User: The target is an ABM domain-containing protein from Mycobacteriaceae: MTVTVILELRFKPDEVAAGRELMGRALQDTRAFDGNVRTDVLVDEDDEAHWLVYEIWETVEHDQAYRAFRAGEGKLTQLPPLLAAPPVKTRYVTSDI

The starting binder is an antibody Fv: VH: QVQLVQSGAEVKKPGASVKVSCKASGYTDNNLDLNWMRQAPGQGLEWMGWINSIFNDITYADKFQGRVTFTLDTSISTAYMELSRLRSDDTAVYYCARLIDIEPSPNDDNDIWGQGTLVTVSS VL: DVVMTQSPLSLPVTLGQPASISCRSSQSPVEKGEGIILHWYLQKPGQSPQLLIYLTSFRYSGVPDRFSGSGSGTDFTLKISRVEAEDVGVYYCMQEYKTQATFGQGTKLEIK

This is the structural model for those sequences.
Amino acid sequence: MTVTVILELRFKPDEVAAGRELMGRALQDTRAFDGNVRTDVLVDEDDEAHWLVYEIWETVEHDQAYRAFRAGEGKLTQLPPLLAAPPVKTRYVTSDI
Amino acid sequence: QVQLVQSGAEVKKPGASVKVSCKASGYTDNNLDLNWMRQAPGQGLEWMGWINSIFNDITYADKFQGRVTFTLDTSISTAYMELSRLRSDDTAVYYCARLIDIEPSPNDDNDIWGQGTLVTVSS
Amino acid sequence: DVVMTQSPLSLPVTLGQPASISCRSSQSPVEKGEGIILHWYLQKPGQSPQLLIYLTSFRYSGVPDRFSGSGSGTDFTLKISRVEAEDVGVYYCMQEYKTQATFGQGTKLEIK
Repeated sequence: MTVTVILELRFKPDEVAAGRELMGRALQDTRAFDGNVRTDVLVDEDDEAHWLVYEIWETVEHDQAYRAFRAGEGKLTQLPPLLAAPPVKTRYVTSDI
Repeated sequence: QVQLVQSGAEVKKPGASVKVSCKASGYTDNNLDLNWMRQAPGQGLEWMGWINSIFNDITYADKFQGRVTFTLDTSISTAYMELSRLRSDDTAVYYCARLIDIEPSPNDDNDIWGQGTLVTVSS
Repeated sequence: DVVMTQSPLSLPVTLGQPASISCRSSQSPVEKGEGIILHWYLQKPGQSPQLLIYLTSFRYSGVPDRFSGSGSGTDFTLKISRVEAEDVGVYYCMQEYKTQATFGQGTKLEIK
């Protein structure tokens, strides 16, 4: 069963370009990772520094494997200095509504 | 509610080994992601390493490489730290903890420490 | 090996006054193209450590806004704008660099 993960990022205003560059490289790995169905960056139309990274994974286990990669050798150590607020990650299941 | 409950205090002789357990409860999945720390009496915190059940990834602090072993039993949600060739300066309180990640989740407990396990090494 | 140098090691403070604690990493992330992840913990007497500040500057849930963190490169600072009695304990910085983590030596904060 697929799962959806939303990562909310709030960049410092003067770091948006650096954020674009970093996340552009990082999300190549994400999209190539086993079980990634899709990954999109949604930019708030009223605030270019406010993003949602929208991810769909084939299974919870695929998401867990990806998170383990990002907790270890794939850790994005360059990301926190670019942020105005802490990143927030939430996993969702699809409703039958 | 996520909790980490550690095994009880131990007294060991120099040259022996000790194995400390850390049982996780309240987790909604079976992914154990735990750090081990120690604190000698009157001293500061010292990181010993990290283990994750996904890919069985293990990292030991350089100081403990060759003396410490981390293992997991995911069927009972329990992690173990074994320290060998004990010396008197290994006397410490040993902690397991789930430490905060770069991408913390508001739905998860993100900084949880066990109660600590006193290991005393004396002749 | 990475060393985290914390100062001061002992910090007596009058209630209501500000306090400042610094940490310096022996590792330069700019030279290696990698960042330093830095957290601050408080260990109150008889308790396990508790997280105060993560990723240099973000307050953990439930931490009062009188605590703030800052830093860049190898130099990091924790500030308490007005020290209260419940702030007594030992403060630790912890760095993550590559696959290793390292605690500072600790700063014992006491009310004088």

Where do they meet?

Expert: With each chain numbered sequentially, heavy-chain CDR-H2 lies against target helix residues A65, A68 and A71, while CDR-H3 reaches target strand residues L7, V88 and K89. Light-chain residues cover much of the target stretch from K75 to P86. Salt bridges join heavy-chain E103 to target R67 and light-chain E96 to target K75. All structures and binding outcomes here are computed, with no measurements behind them.

User: Light-chain K98, in CDR-L3, has no stable contact with the target. Does K98P hurt binding?

Expert: No, it is predicted to help, and this candidate becomes the parent sequence. The proline rests against target E73 and T77, and the backbone of light-chain Y97 gains a hydrogen bond to target K75. Proline restricts the backbone, which may hold the loop in a shape that fits.

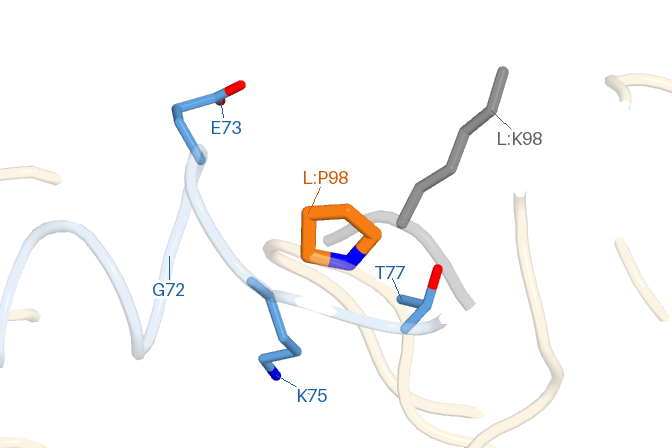
Light-chain K98P, with the old side chain in gray, the new one in orange, and target G72, E73, K75 and T77 in blue. Each close-up shows one of several predicted models, with close polar atoms joined by dashes; the text follows the consensus of the predictions, so the two can differ.

User: Heavy-chain N52, in CDR-H2, only grazes target A68. How does N52Q affect the bound state?

Expert: The modelled bound state is stabilised, so the mutation is kept. Glutamine also only grazes target A68 in this model, and light-chain G35 loses its backbone hydrogen bond to target T77. These contacts do not explain the gain.

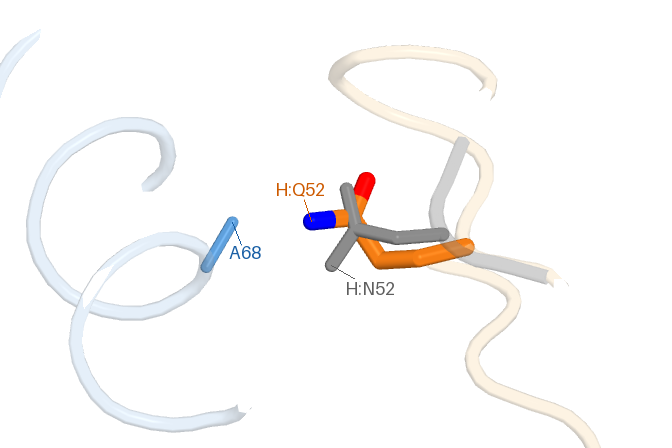
Heavy-chain N52Q beside target A68.

User: Heavy-chain D101, in CDR-H3, just reaches target K89. Would the D101E candidate bind more weakly than the parent sequence, or more strongly?

Expert: More weakly, by prediction, so aspartate stays. Glutamate keeps the charge and the same marginal contact with target K89. Its extra length adds no salt bridge, and the cause of the loss is unclear.

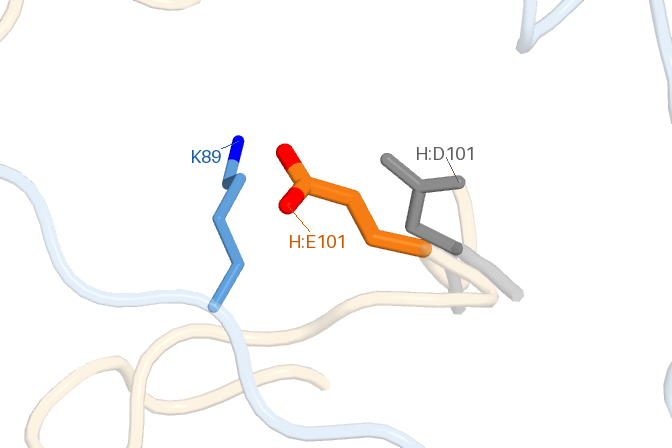
Heavy-chain D101E beside target K89.

User: Heavy-chain P104, in the same loop, brushes target P87, V88 and K89. Is P104Y favourable for binding?

Expert: It is predicted to be neutral and is not adopted. The tyrosine forms a backbone-to-backbone hydrogen bond with target K89. That bond needs no aromatic ring, so the larger side chain may have little to add.

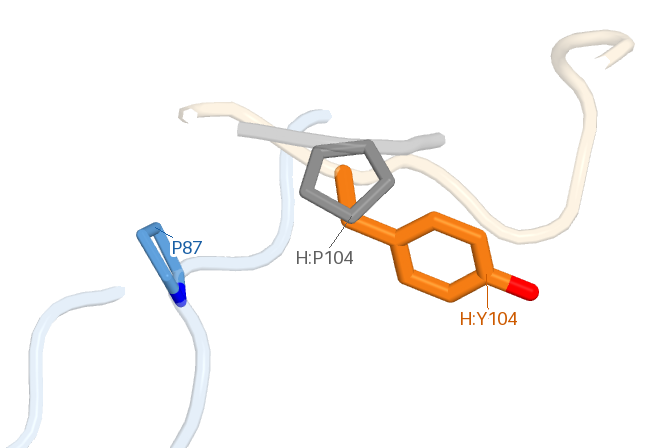
Heavy-chain P104Y beside target P87.

User: Heavy-chain P106 sits against target V88. Where does P106K land relative to the parent sequence?

Expert: On par in the predictions, so proline stays. Lysine keeps that contact and forms a backbone hydrogen bond with target K89. Heavy-chain E103 and N107 gain hydrogen bonds to target K89 and R91 respectively, and heavy-chain I102 meets target P80. The added contacts bring no evident net benefit.

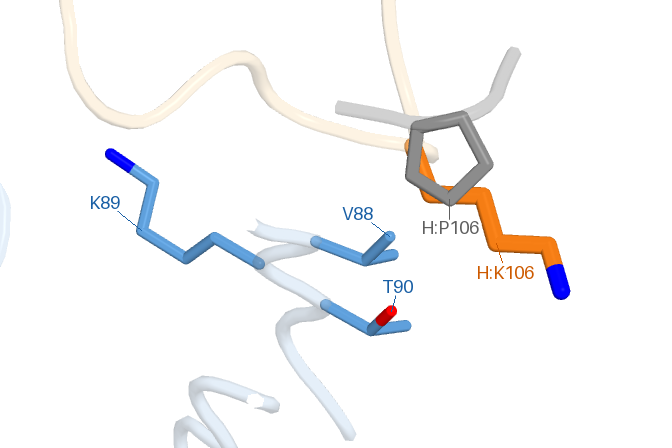
Heavy-chain P106K with target V88, K89 and T90.

User: Light-chain I37, in CDR-L1, lies against target K75 and T77. Does I37H hurt binding?

Expert: Yes, predicted binding suffers greatly, and the mutation is dropped. Histidine touches target T77 and hydrogen-bonds to its backbone, but no longer packs against target K75. Heavy-chain I102 gains contact with target P80, while light-chain Y97 loses its bond to target K75 and heavy-chain P106 loses its packing against target V88. The branched, nonpolar isoleucine probably supports the arrangement around target K75 better than a polar ring.

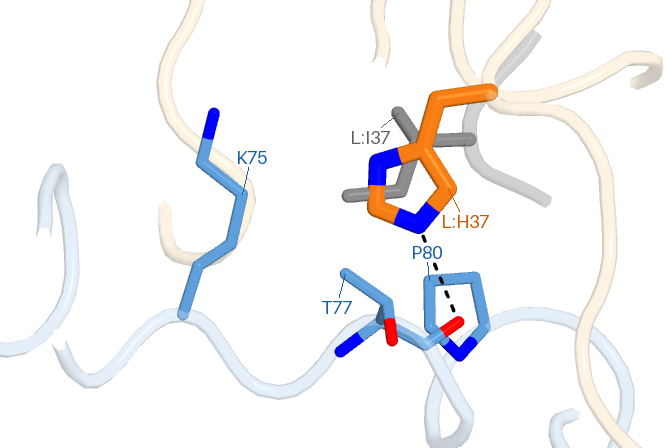
Light-chain I37H with target K75, T77 and P80.

User: Light-chain P98 touches target T77 in the parent sequence. What does the reversion P98K do to the bound state?

Expert: The computed bound state is destabilised, so proline is retained. Lysine finds no lasting partner, and target K75 loses both its packing with light-chain I37 and its bond to light-chain Y97, although heavy-chain I102 picks up target P80. This supports the idea that proline organises its neighbours.

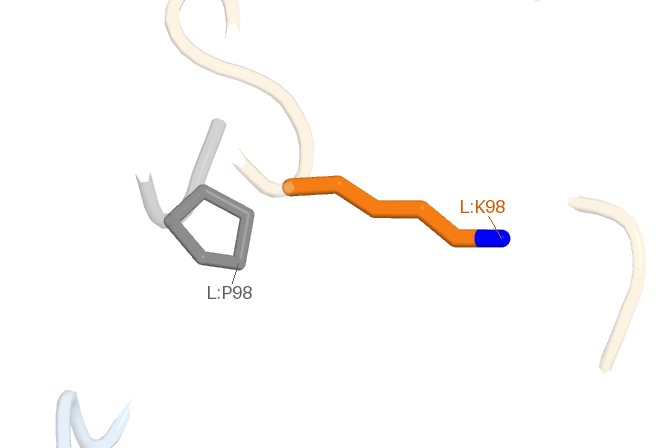
Light-chain P98K, with the old binder laid onto the new pose and no target residue close enough to draw.

User: Back at heavy-chain D101, on the fringe of target K89, would D101A bind more weakly or more strongly?

Expert: Probably neither: the predictions are roughly equal, and the parent sequence stands. Alanine makes no consistent target contact. The negative charge therefore looks dispensable, and the earlier penalty for glutamate may come from accommodating a longer side chain.

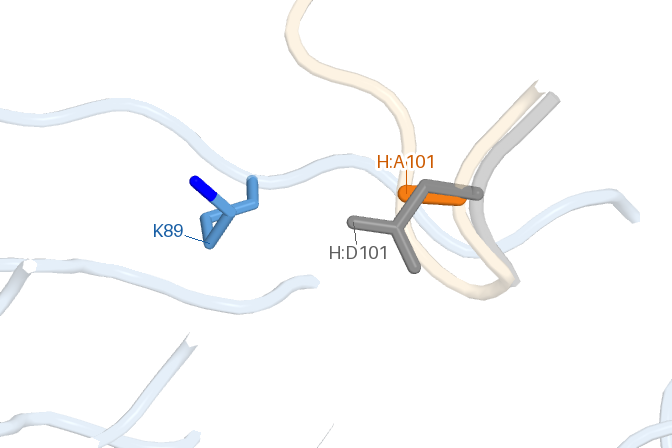
Heavy-chain D101A beside target K89.

User: Light-chain F58, in CDR-L2, lies across target L83, A84, A85 and P86. Is F58H a favourable change?

Expert: No, it is predicted to be highly unfavourable and is discarded. The model gives no reliable placement for this candidate, so its contacts are uncertain. A smaller, more polar ring plausibly suits this nonpolar target loop poorly.

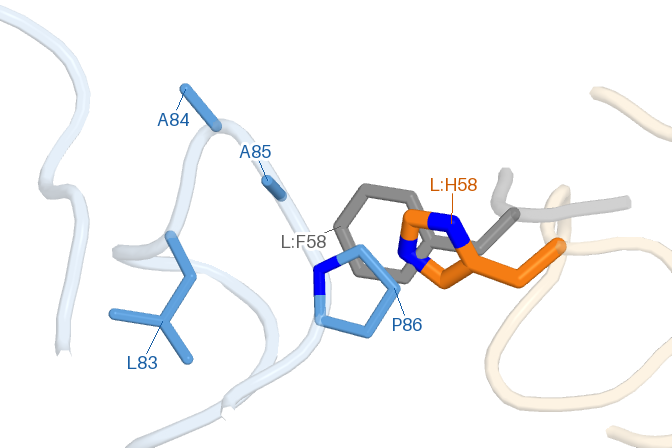
Light-chain F58H with target L83, A84, A85 and P86.

User: Light-chain F58W replaces the phenylalanine on that same target loop with a larger ring system. Where does it land?

Expert: Far below the parent sequence in predicted binding, so it is set aside. Tryptophan touches target L83, A85, P86 and P87 but not A84, and light-chain Y97 loses its bond to target K75. The extra bulk may shift the fit, suggesting that aromatic character alone is insufficient.

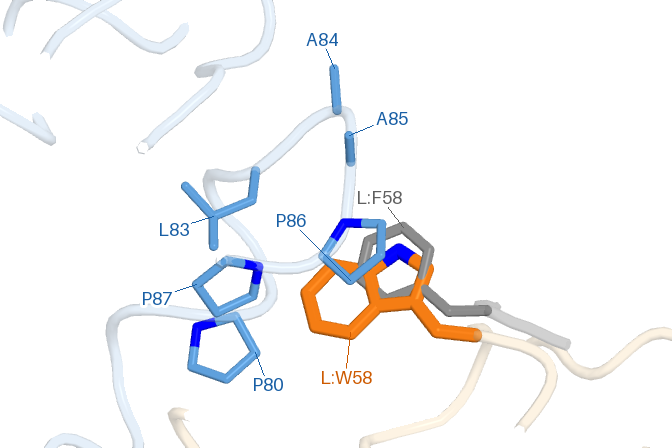
Light-chain F58W with target P80, L83, A84, A85, P86 and P87.

User: Light-chain G35, in CDR-L1, skims target T77, Q78 and P81. Does G35F hurt binding?

Expert: Yes, it is expected to hurt, and glycine stays. Phenylalanine packs against target Q78 and P81, but heavy-chain E103 loses contact with target L7. The loop may need glycine's small size or backbone freedom more than it needs extra packing.

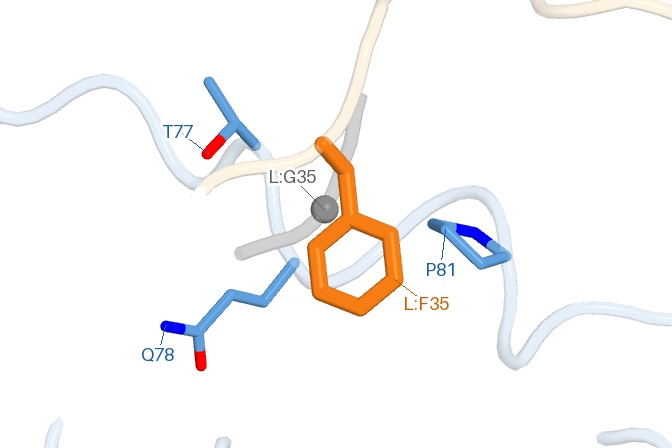
Light-chain G35F with target T77, Q78 and P81.

User: Returning to light-chain P98, which rests on target T77, how would you characterise the effect of P98Y on the bound state?

Expert: It is predicted to be destabilising, so proline remains. Tyrosine only brushes target K75, and the bond from light-chain Y97 to that lysine disappears. Heavy-chain N30 gains a hydrogen bond to target Q64 and heavy-chain I102 meets target P80, without making up the difference. With either lysine or tyrosine here the light-chain Y97 bond is missing, which points to proline's backbone shape.

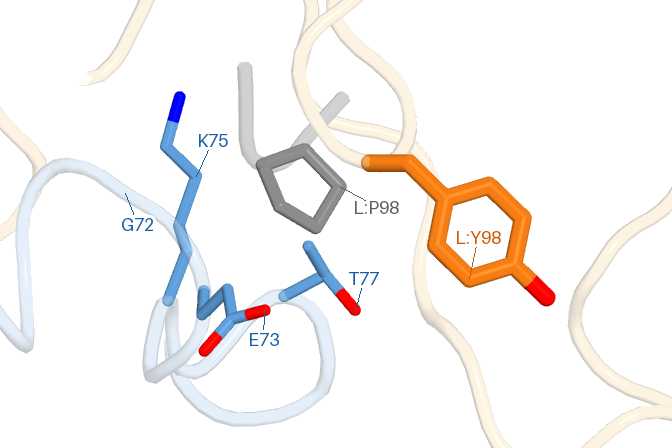
Light-chain P98Y with target G72, E73, K75 and T77.

User: Light-chain F58Y adds a hydroxyl to the ring covering target L83 through P86. Would it bind more weakly or more strongly?

Expert: Much more weakly, according to the prediction, so phenylalanine is kept. Tyrosine hydrogen-bonds to the backbone of target L83 and still covers target A85 and P86, but loses packing against target L83 and A84. Satisfying the hydroxyl may displace the ring. Together with histidine and tryptophan, this suggests a patch sensitive to both size and polarity.

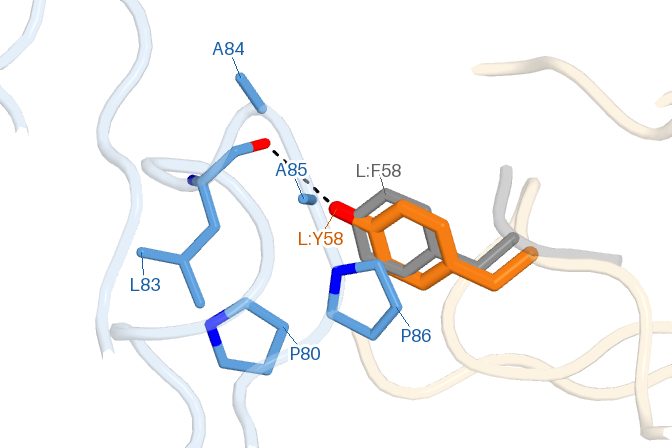
Light-chain F58Y with target P80, L83, A84, A85 and P86.

User: Heavy-chain F55, in CDR-H2, contacts target helix residues A65, A68 and F69. Is F55L favourable?

Expert: Yes, it is predicted to be favourable and joins the parent sequence. Leucine touches the same residues. A smaller, flexible hydrophobic side chain may settle more easily against this alanine-rich face, though the contacts alone do not show why.

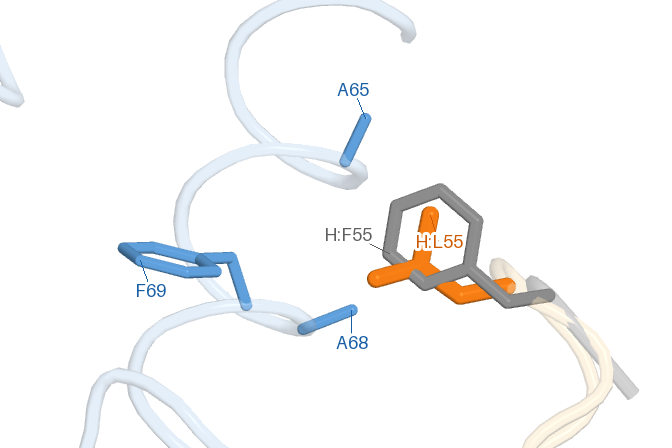
Heavy-chain F55L with target A65, A68 and F69.

User: Light-chain L55, in CDR-L2, leans on target P80. Where does L55N land relative to the new parent sequence?

Expert: Below it in computed binding, so leucine stays. Asparagine still touches target P80, while light-chain P98 gains contact with target K75 and light-chain T99 loses target E73. A polar amide is probably a poorer partner than leucine for proline's nonpolar ring.

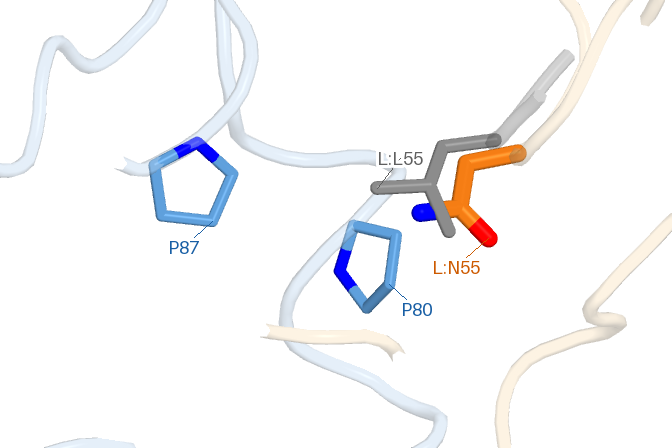
Light-chain L55N with target P80 and P87.

User: Light-chain T99, in CDR-L3, sits against target G72 and E73. Does T99V hurt binding?

Expert: No, predicted binding is essentially unchanged, and the mutation is not carried forward. Valine has a similar shape and keeps both contacts, so threonine's hydroxyl seems to matter little.

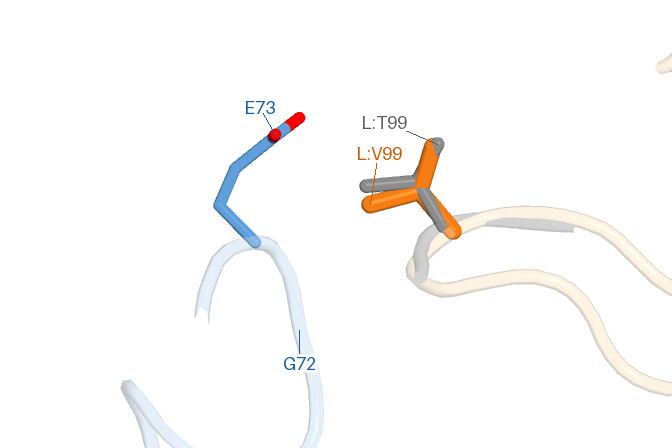
Light-chain T99V with target G72 and E73.

User: Heavy-chain I54, in CDR-H2, packs against target Q64, A65 and A68. What is the impact of I54Y on the bound state?

Expert: The modelled bound state is destabilised, and isoleucine is retained. Tyrosine keeps those contacts and reaches target E61, hydrogen-bonding to its backbone. However, heavy-chain L55 loses target A65 and F69, so the large ring may gain its reach at its neighbour's expense.

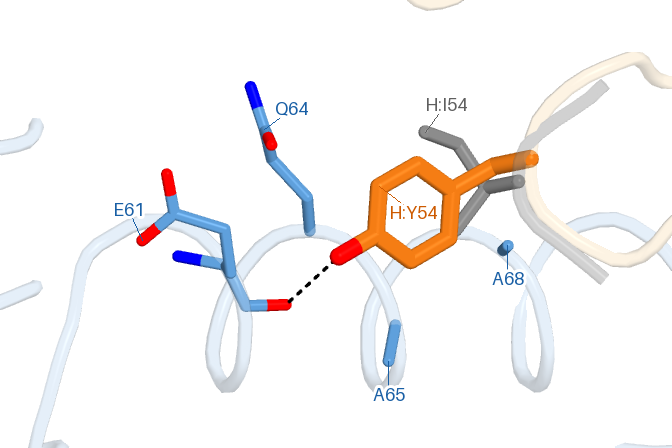
Heavy-chain I54Y with target E61, Q64, A65 and A68.

User: Heavy-chain D108, in CDR-H3, has no persistent target contact. Would D108T bind more weakly or more strongly?

Expert: Probably neither, as predicted binding is about equal, and the parent sequence is unchanged. Threonine does not engage the target either, which fits a position contributing little to the interface.

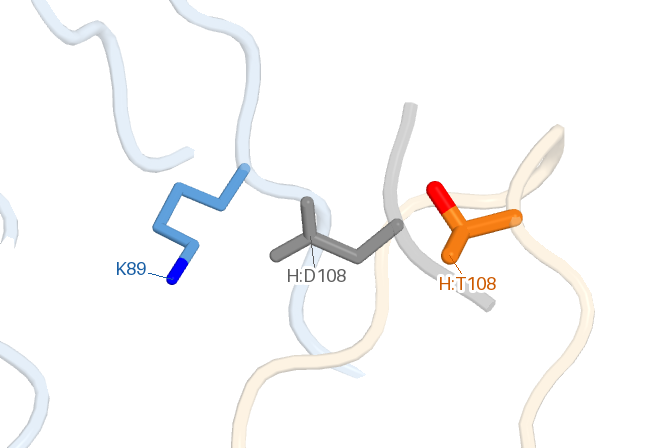
Heavy-chain D108T with target K89.

User: Which design comes out best overall?

Expert: The candidate with light-chain K98P + heavy-chain N52Q + heavy-chain F55L, whose predicted binding is far better than that of the starting Fv.

Its sequence is: VH: QVQLVQSGAEVKKPGASVKVSCKASGYTDNNLDLNWMRQAPGQGLEWMGWIQSILNDITYADKFQGRVTFTLDTSISTAYMELSRLRSDDTAVYYCARLIDIEPSPNDDNDIWGQGTLVTVSS VL: DVVMTQSPLSLPVTLGQPASISCRSSQSPVEKGEGIILHWYLQKPGQSPQLLIYLTSFRYSGVPDRFSGSGSGTDFTLKISRVEAEDVGVYYCMQEYPTQATFGQGTKLEIK

Its interface is modelled with confidence. Here heavy-chain Q52 packs against target A68 and hydrogen-bonds to its backbone, a possible benefit of the longer side chain that is not apparent when the mutation first enters.

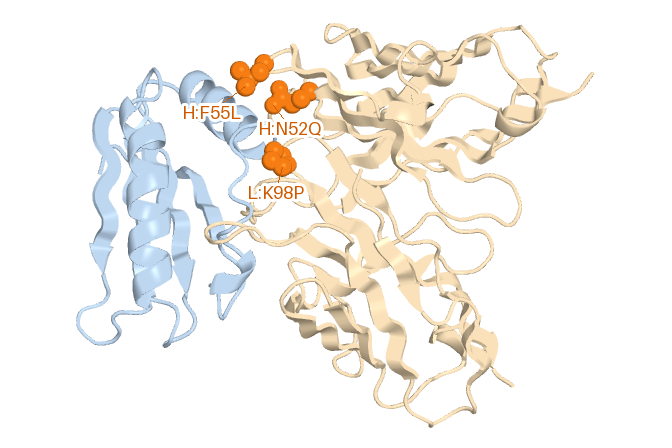
The whole final complex, with the target in pale blue, the binder in pale orange and side chains that differ from the start as orange spheres.

User: What does this target want from a binder?

Expert: The predictions favour closely fitted nonpolar side chains, above all light-chain F58 on target A84 to P86 and light-chain I37 on target K75 and T77. They also favour light-chain L55 on target P80, and light-chain P98, which appears to position the light-chain Y97 backbone for target K75. On the target helix, they prefer aliphatic heavy-chain I54 and L55, alongside the amide of heavy-chain Q52.

The salt bridges from heavy-chain E103 to target R67 and light-chain E96 to target K75 persist, and heavy-chain P104 and S105 hydrogen-bond to the backbone of target K89, though no candidate isolates what these bonds are worth. Heavy-chain P104, P106 and D108 and light-chain T99 tolerate the replacements tried without gaining from them.

The predictions argue against added polarity at light-chain 37, 55 and 58, extra bulk at light-chain 35 and 58 or heavy-chain 54, a longer acid at heavy-chain 101, and giving up the proline at light-chain 98. They favour preserving the existing fit over adding a hydrogen bond that disturbs it.